The starting design is a 94-residue helical minibinder that rests its second, fourth and fifth helices against the strands and loops of a DUF2171 domain-containing protein from Pseudomonas. All structures and binding outcomes here are predictions, with no experimental backing.

Target sequence: MNSTIKLGSKIKVGDLMYVGLNGRIGKIIEFKAHPGWPGLPDHTGRVAITDRGSITIGDQHVCRVPS

Starting binder: SNYSPDEIYRLLLSTLERRLIRILRRKPESAPARFALRLVRENMRETGARPDPAARGMTPADVEALHEELAAAGRDRQSDVLRPVMNIVDALEN

Here is the predicted structure of the unmutated complex.
Amino acid sequence: MNSTIKLGSKIKVGDLMYVGLNGRIGKIIEFKAHPGWPGLPDHTGRVAITDRGSITIGDQHVCRVPS
Amino acid sequence: SNYSPDEIYRLLLSTLERRLIRILRRKPESAPARFALRLVRENMRETGARPDPAARGMTPADVEALHEELAAAGRDRQSDVLRPVMNIVDALEN
Repeated sequence: MNSTIKLGSKIKVGDLMYVGLNGRIGKIIEFKAHPGWPGLPDHTGRVAITDRGSITIGDQHVCRVPS
Repeated sequence: SNYSPDEIYRLLLSTLERRLIRILRRKPESAPARFALRLVRENMRETGARPDPAARGMTPADVEALHEELAAAGRDRQSDVLRPVMNIVDALEN
């Protein structure tokens, strides 16, 4: 089992990524807009719709991706 | 659940704070961990959450289950704070 780190802004439709903390892997189906985090104007993101539900992905944040 | 949604949120914040502090002991210069810890601590201050000994026993599966319960209760803003932190913790612990 191998994984690597990818910036949130680089995640694309069709990618697999680890979702949450429990080893679940989701496939990205589509992205929707996210309004950002109050008090953190330098941080933007997207809502990812996956086969395991919706998750928020920060553009400037790290995501774990299976190799 | 035996907990209100606000109690779940505060417990999850405390749990994620504990994990981030542990990450920062190993990687004190991690920008993602420092960002996540600042976000968690700001939300702990806003909600009155404090370090909670119960957080010590929380497994990744426990965190996911409580987060799902919070989301099911319609707490979208709280869930939105937690999601990027959980992903950062996962990336830095593995």

On helix 2, the binder's P32 touches target V62, while F35 lies among target L40, H43 and H61. Helix 4 follows the target's loop from G20 to R24, with binder P60 and V63 against target L21, and binder E64 and E68 paired with target R24. Helix 5 runs from target I55 to V62 and R64, the last of which forms a salt bridge with binder D90. Each round makes substitutions in the current lead, the best binder so far.

When A61→Q is introduced in round 1, the predicted complex is about as tight as before. The alanine only grazes target N22, and glutamine finds no lasting partner, which suggests that this helix 4 position contributes little. The starting design remains the current lead.

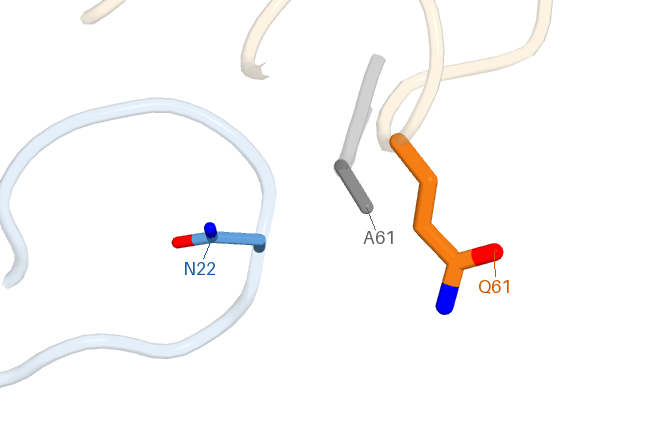
A61→Q beside target N22, with the old side chain in gray, the new one in orange and the target in blue. Dashes in these pictures mark polar contacts in a single prediction; the discussion ignores those that don't recur across predictions.

Round 2 tries D90→L, and the binder is predicted to be looser than the current lead. The aspartate lies against target G20 and L21 and pairs with target R64. The leucine variant cannot be placed reliably, but the loss of that charge pair is a plausible cause. D90 stays.

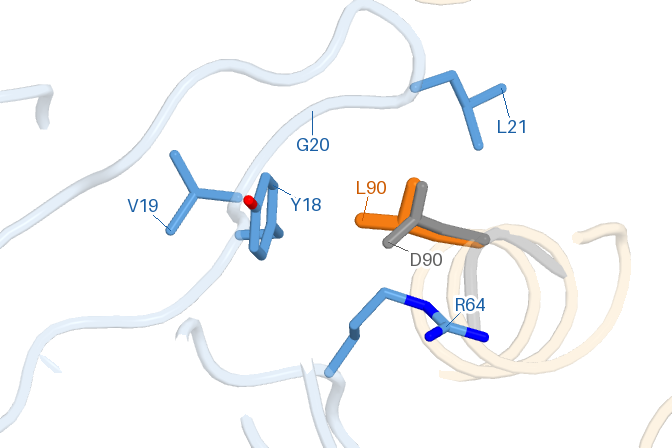
D90→L near target G20, L21 and R64.

Given E64→D in round 3, the binder is expected to bind the target far better. Glutamate reaches target R24 and hydrogen bonds to the backbone of target L21. Aspartate, one methylene shorter, lacks the salt bridge in this model but bonds to the backbone of both L21 and N22, and binder P60 now meets N22 too. A closer fit to the loop seems to outweigh the contacts lost at binder L39, M86 and N87. This variant becomes the current lead.

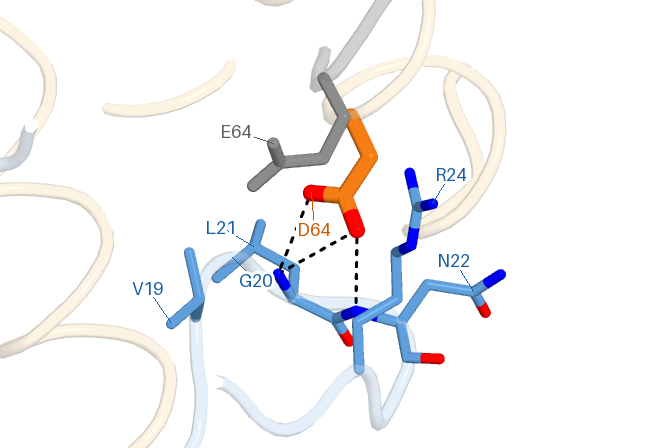
E64→D at the target loop containing G20, L21, N22 and R24.

Incorporating P32→D in round 4 is predicted to boost affinity. Both residues touch target V62, so the local contact does not explain the gain. Elsewhere, binder R19 reaches target L21 and binder N87 hydrogen bonds to the backbone of target T56. Replacing a rigid proline may let the helices settle differently. D32 is carried forward.

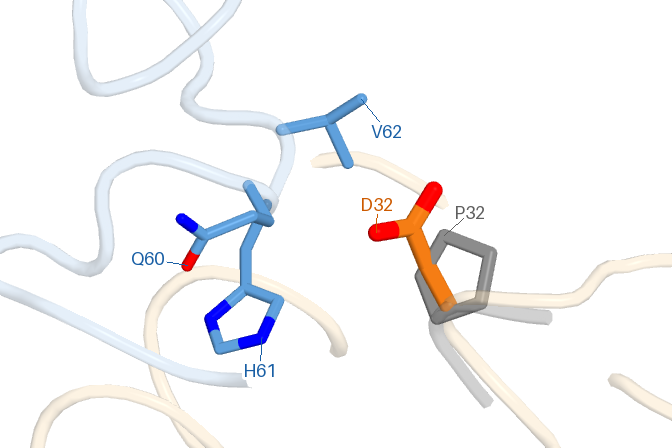
P32→D beside target Q60, H61 and V62.

In the round 5 variant, with P60→H, A61→Y and A91→D, the modelled interaction is greatly weakened. In the current lead, P60 rests on target L21 and N22, and A91 fits against target V62 and C63. No dependable binding arrangement emerges for the variant. A charge in the alanine's nonpolar setting could be costly, as could two bulky rings beside the loop, but their effects cannot be separated. None is kept.

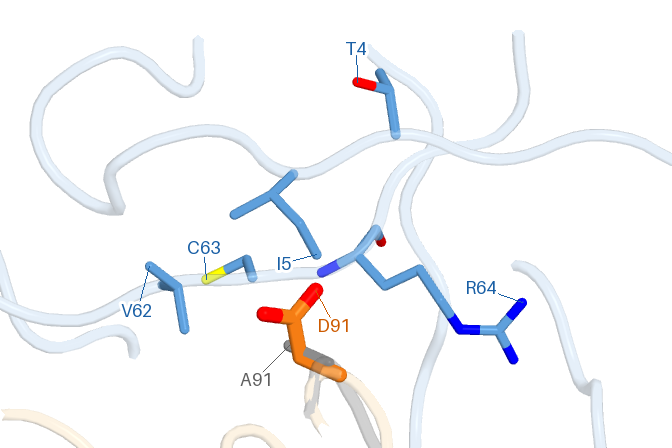
A91→D overlaid on the earlier design's pose, near target V62, C63 and R64.

Round 6 combines R38→E, D80→P and D90→E, and predicted binding is sharply down. Beforehand, binder R38 skims target L40 and H43, binder D80 hydrogen bonds to target H34 and T56, and binder D90 pairs with target R64. The variant's placement is uncertain. Proline may disturb helix 5, and the longer acid may pair less well, but no single substitution can be blamed. The current lead stands.

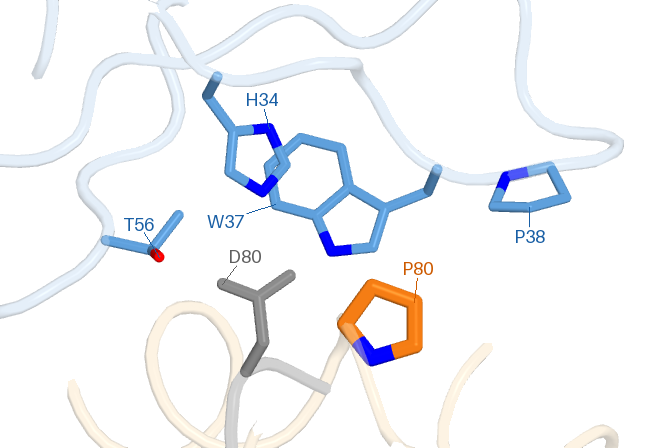
D80→P overlaid on the earlier design's pose, near target H34, W37 and T56.

When D80→Y is introduced alone in round 7, the computed complex is weaker. Tyrosine gives up the hydrogen bonds to target H34 and T56 and leans on target V47 instead. The large, rigid ring apparently does not repay what it displaces, and it is not adopted.

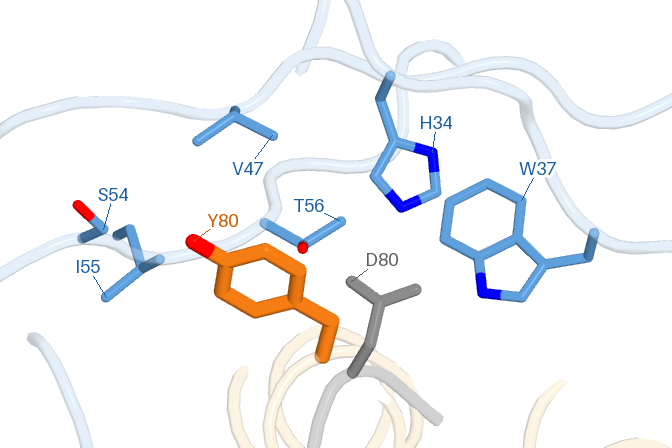
D80→Y among target H34, W37, V47 and T56.

Round 8 brings L39→W, with a looser hold predicted than for the current lead. Leucine only brushes target L40, whereas tryptophan presses on both W37 and L40. Binder R83 also gains a hydrogen bond to the backbone of target V19, while binder R19 leaves target L21. These contacts do not clearly explain the decline, though the bulky ring may shift how the binder sits. L39 is retained.

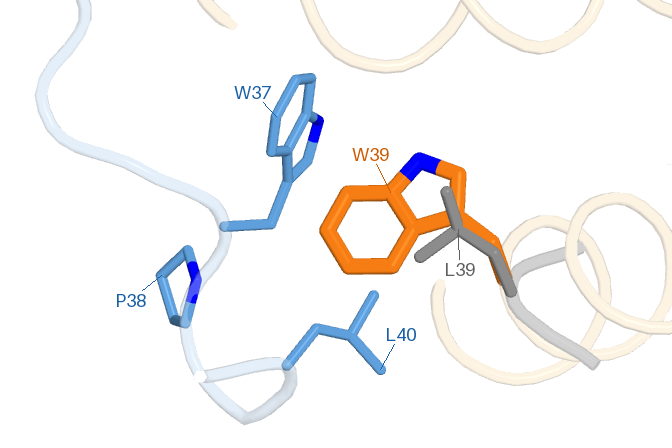
L39→W beside target W37, P38 and L40.

If the binder is given D32→R, as in round 9, it is expected to bind far worse. Aspartate sits against target V62, and the arginine variant has no trustworthy position on the target. Since both proline and aspartate are accommodated here, arginine's length, its positive charge or both may be responsible. D32 stays.

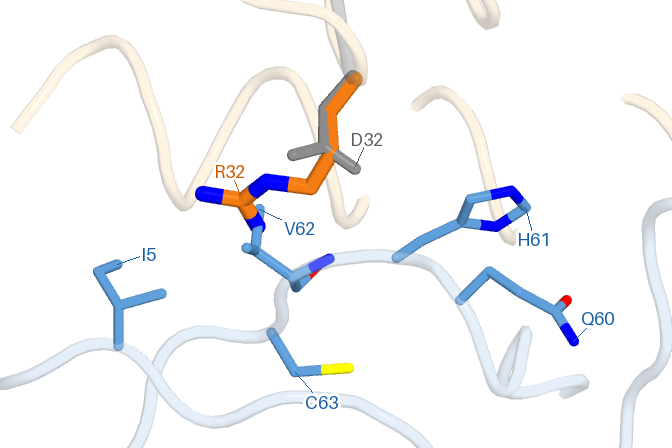
D32→R overlaid on the earlier design's pose, near target Q60, H61 and V62.

Incorporating P60→V in round 10 reduces predicted affinity. Proline touches target L21 and N22, but valine keeps only L21. Binder D64 shifts from target G20 toward N22 and R24, and binder F35 gains target W37. Meanwhile, binder R19 loses target L21 and binder D80 loses its bond to target H34. Proline's compact ring may seat helix 4 better on the loop, and it remains in place.

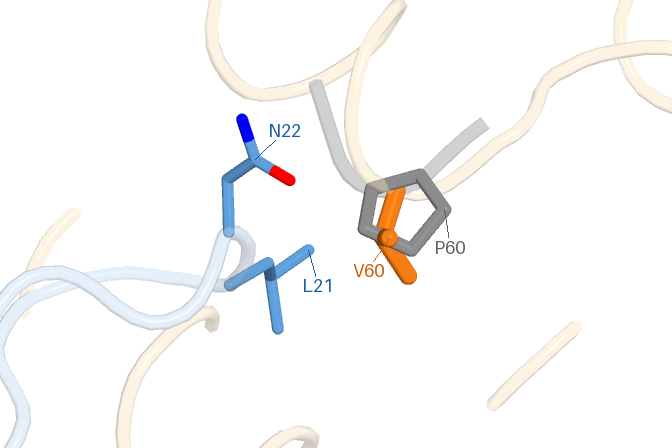
P60→V beside target L21 and N22.

In the round 11 variant, carrying F35→E, V63→F and A91→G, the predicted interaction is much weaker. Three nonpolar contacts change together: F35 with target L40, H43 and H61, V63 with target L21, and A91 with target V62 and C63. Without a credible model of the new complex, the lost aromatic ring, crowding at L21 and a helix loosened by glycine are all possible causes. The set is dropped.

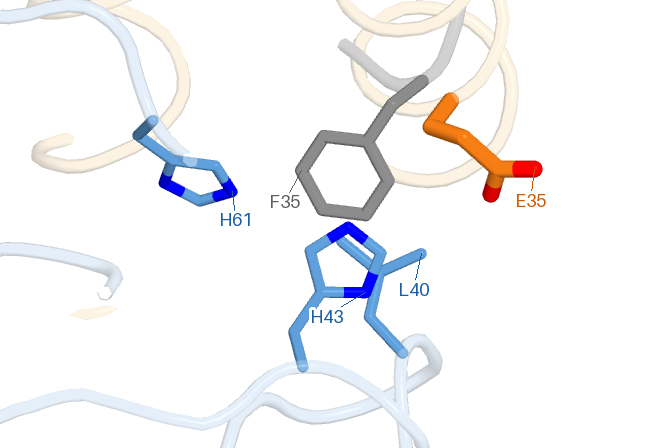
F35→E among target L40, H43 and H61.

For A61→S with R83→S in round 12, the prediction is that binding is up. Position 61 still only grazes target N22. At position 83, arginine lies across target I55 and T56, while serine stays against T56 and hydrogen bonds to its backbone. Along the same helix, binder D80, M86 and N87 gain contacts with target W37, L21 and C63, respectively. The smaller residue may let helix 5 sit closer, although neither substitution is tested alone. Both enter the current lead.

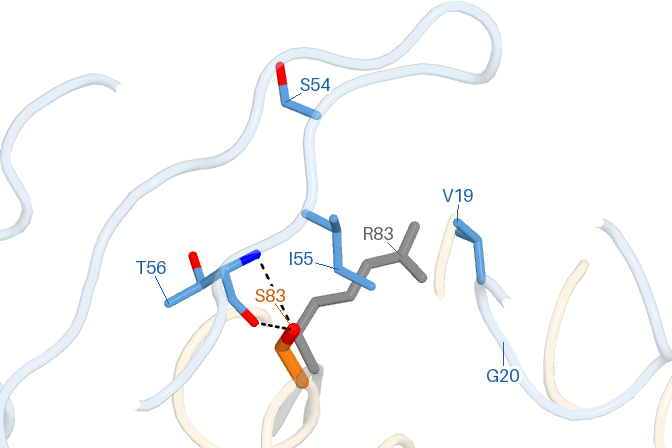
R83→S near target S54, I55 and T56.

When R38→M, E68→D and D80→M are introduced in round 13, the modelled complex is tighter. Binder R38 has no steady partner by now, whereas methionine lays a nonpolar chain on target L40. D68 preserves the salt bridge to target R24. M80 surrenders the aspartate's hydrogen bonds and only skims target H34, V47 and T56, so those bonds appear dispensable in this combination.

Elsewhere, binder F35 and L39 reach target W37, and binder D32 bonds to the backbone of target V62, while binder M86, N87 and D90 each lose some packing. Better seating of helix 2 may compensate, but the credit belongs to the group, and all three are carried forward.

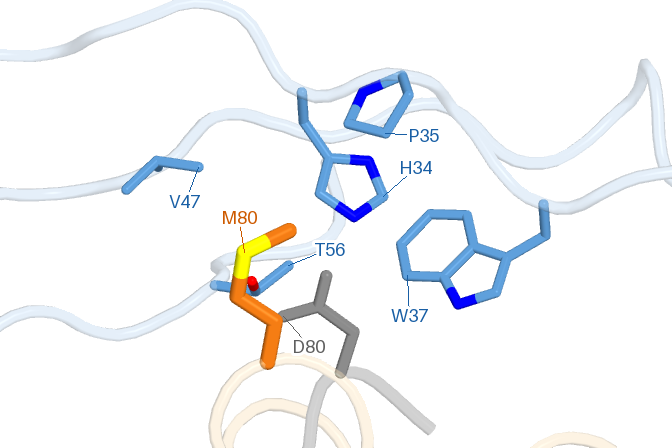
D80→M among target H34, W37, V47 and T56.

Round 14 makes D32→S, S61→E and I88→V, leaving predicted binding on par with the current lead. Serine keeps the backbone bond to target V62 and adds one to target Q60. E61 remains marginal at target N22, and V88 touches target V62 as well as the H61 that isoleucine meets. Binder F35 trades target W37 and H61 for D42 and Q60. Gains and losses may cancel, and the current lead is unchanged.

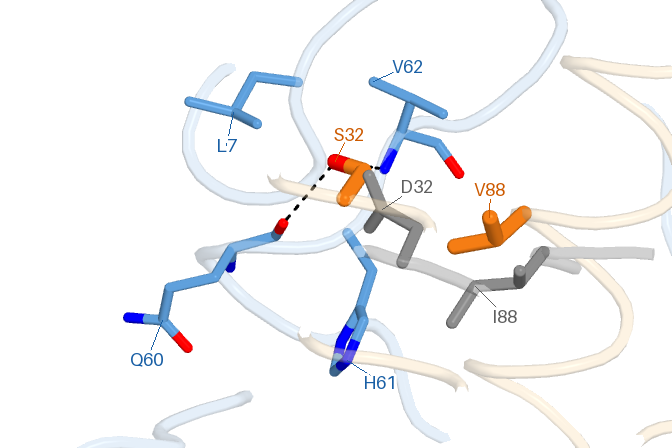
D32→S and I88→V near target Q60, H61 and V62.

Given V89→L in round 15, the binder is expected to bind much as before. Leucine touches target L21 more lightly than valine does, and binder M86 moves onto L21 as binder R19 leaves it. Neighboring side chains seem able to share the job of covering this leucine. V89 is retained.

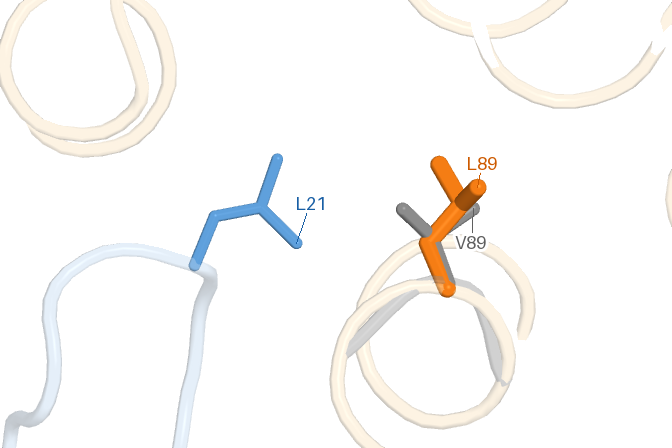
V89→L beside target L21.

Incorporating D64→L, D68→G and A91→M in round 16 is predicted to reduce affinity severely. In the current lead, both aspartates pair with target R24, and D64 also bonds to the backbone of target L21 and N22. Leucine and glycine cannot supply those side-chain interactions, and methionine may crowd target V62 and C63 where alanine fits. The variant yields no reliable complex to distinguish these explanations, and it is set aside.

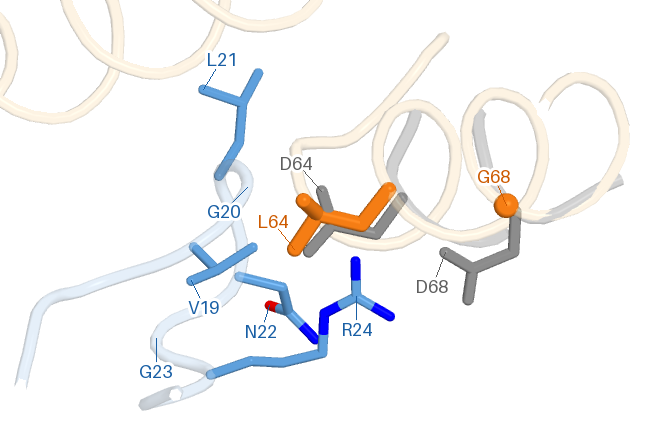
D64→L and D68→G overlaid on the earlier design's pose, near target G20, L21, N22 and R24.

The best design overall is the one from round 13, carrying P32→D, R38→M, A61→S, E64→D, E68→D, D80→M and R83→S. Its interface is modelled with confidence, and its predicted binding is far better than that of the start.

Final binder: SNYSPDEIYRLLLSTLERRLIRILRRKPESADARFALMLVRENMRETGARPDPAARGMTPSDVDALHDELAAAGRDRQSMVLSPVMNIVDALEN

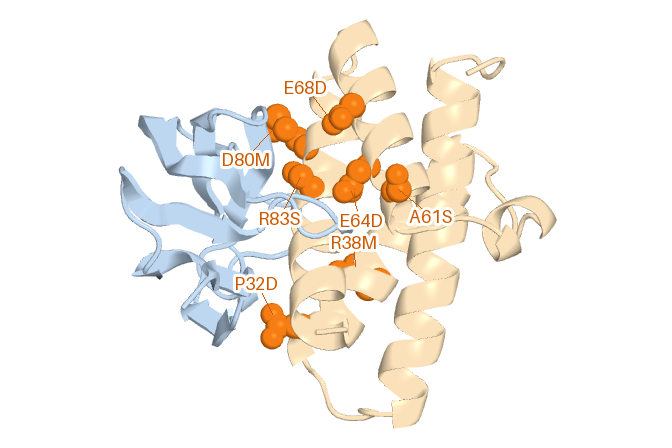
The final complex, with the target in pale blue, the binder in pale orange and side chains that differ from the start as orange spheres.

Against this target, the predictions favor short polar side chains that reach its backbone, surrounded by well-fitted nonpolar contacts. The clearest preference is aspartate at binder position 64, which holds the target backbone at L21 and N22 and shares target R24 with an acid at 68. Proline is preferred to valine at 60, and it covers target L21 together with binder R19, V63 and V89. Position 61 appears tolerant.

On helix 2, the models favor a small polar residue at 32 beside target V62, with F35, M38 and L39 over the target's W37 and L40 patch. On helix 5, they favor S83 and N87 at the backbone of target T56, a small A91 against target V62 and C63, and D90 opposite target R64. Support for binder positions 35, 38, 63, 68, 83 and 91 comes from grouped substitutions, and for 19 and 87 from contacts alone, so those preferences are less certain.

The predictions argue against arginine at 32, leucine at 90, tryptophan at 39 and tyrosine at 80. The last two show that a larger side chain can make new contacts and still weaken predicted binding.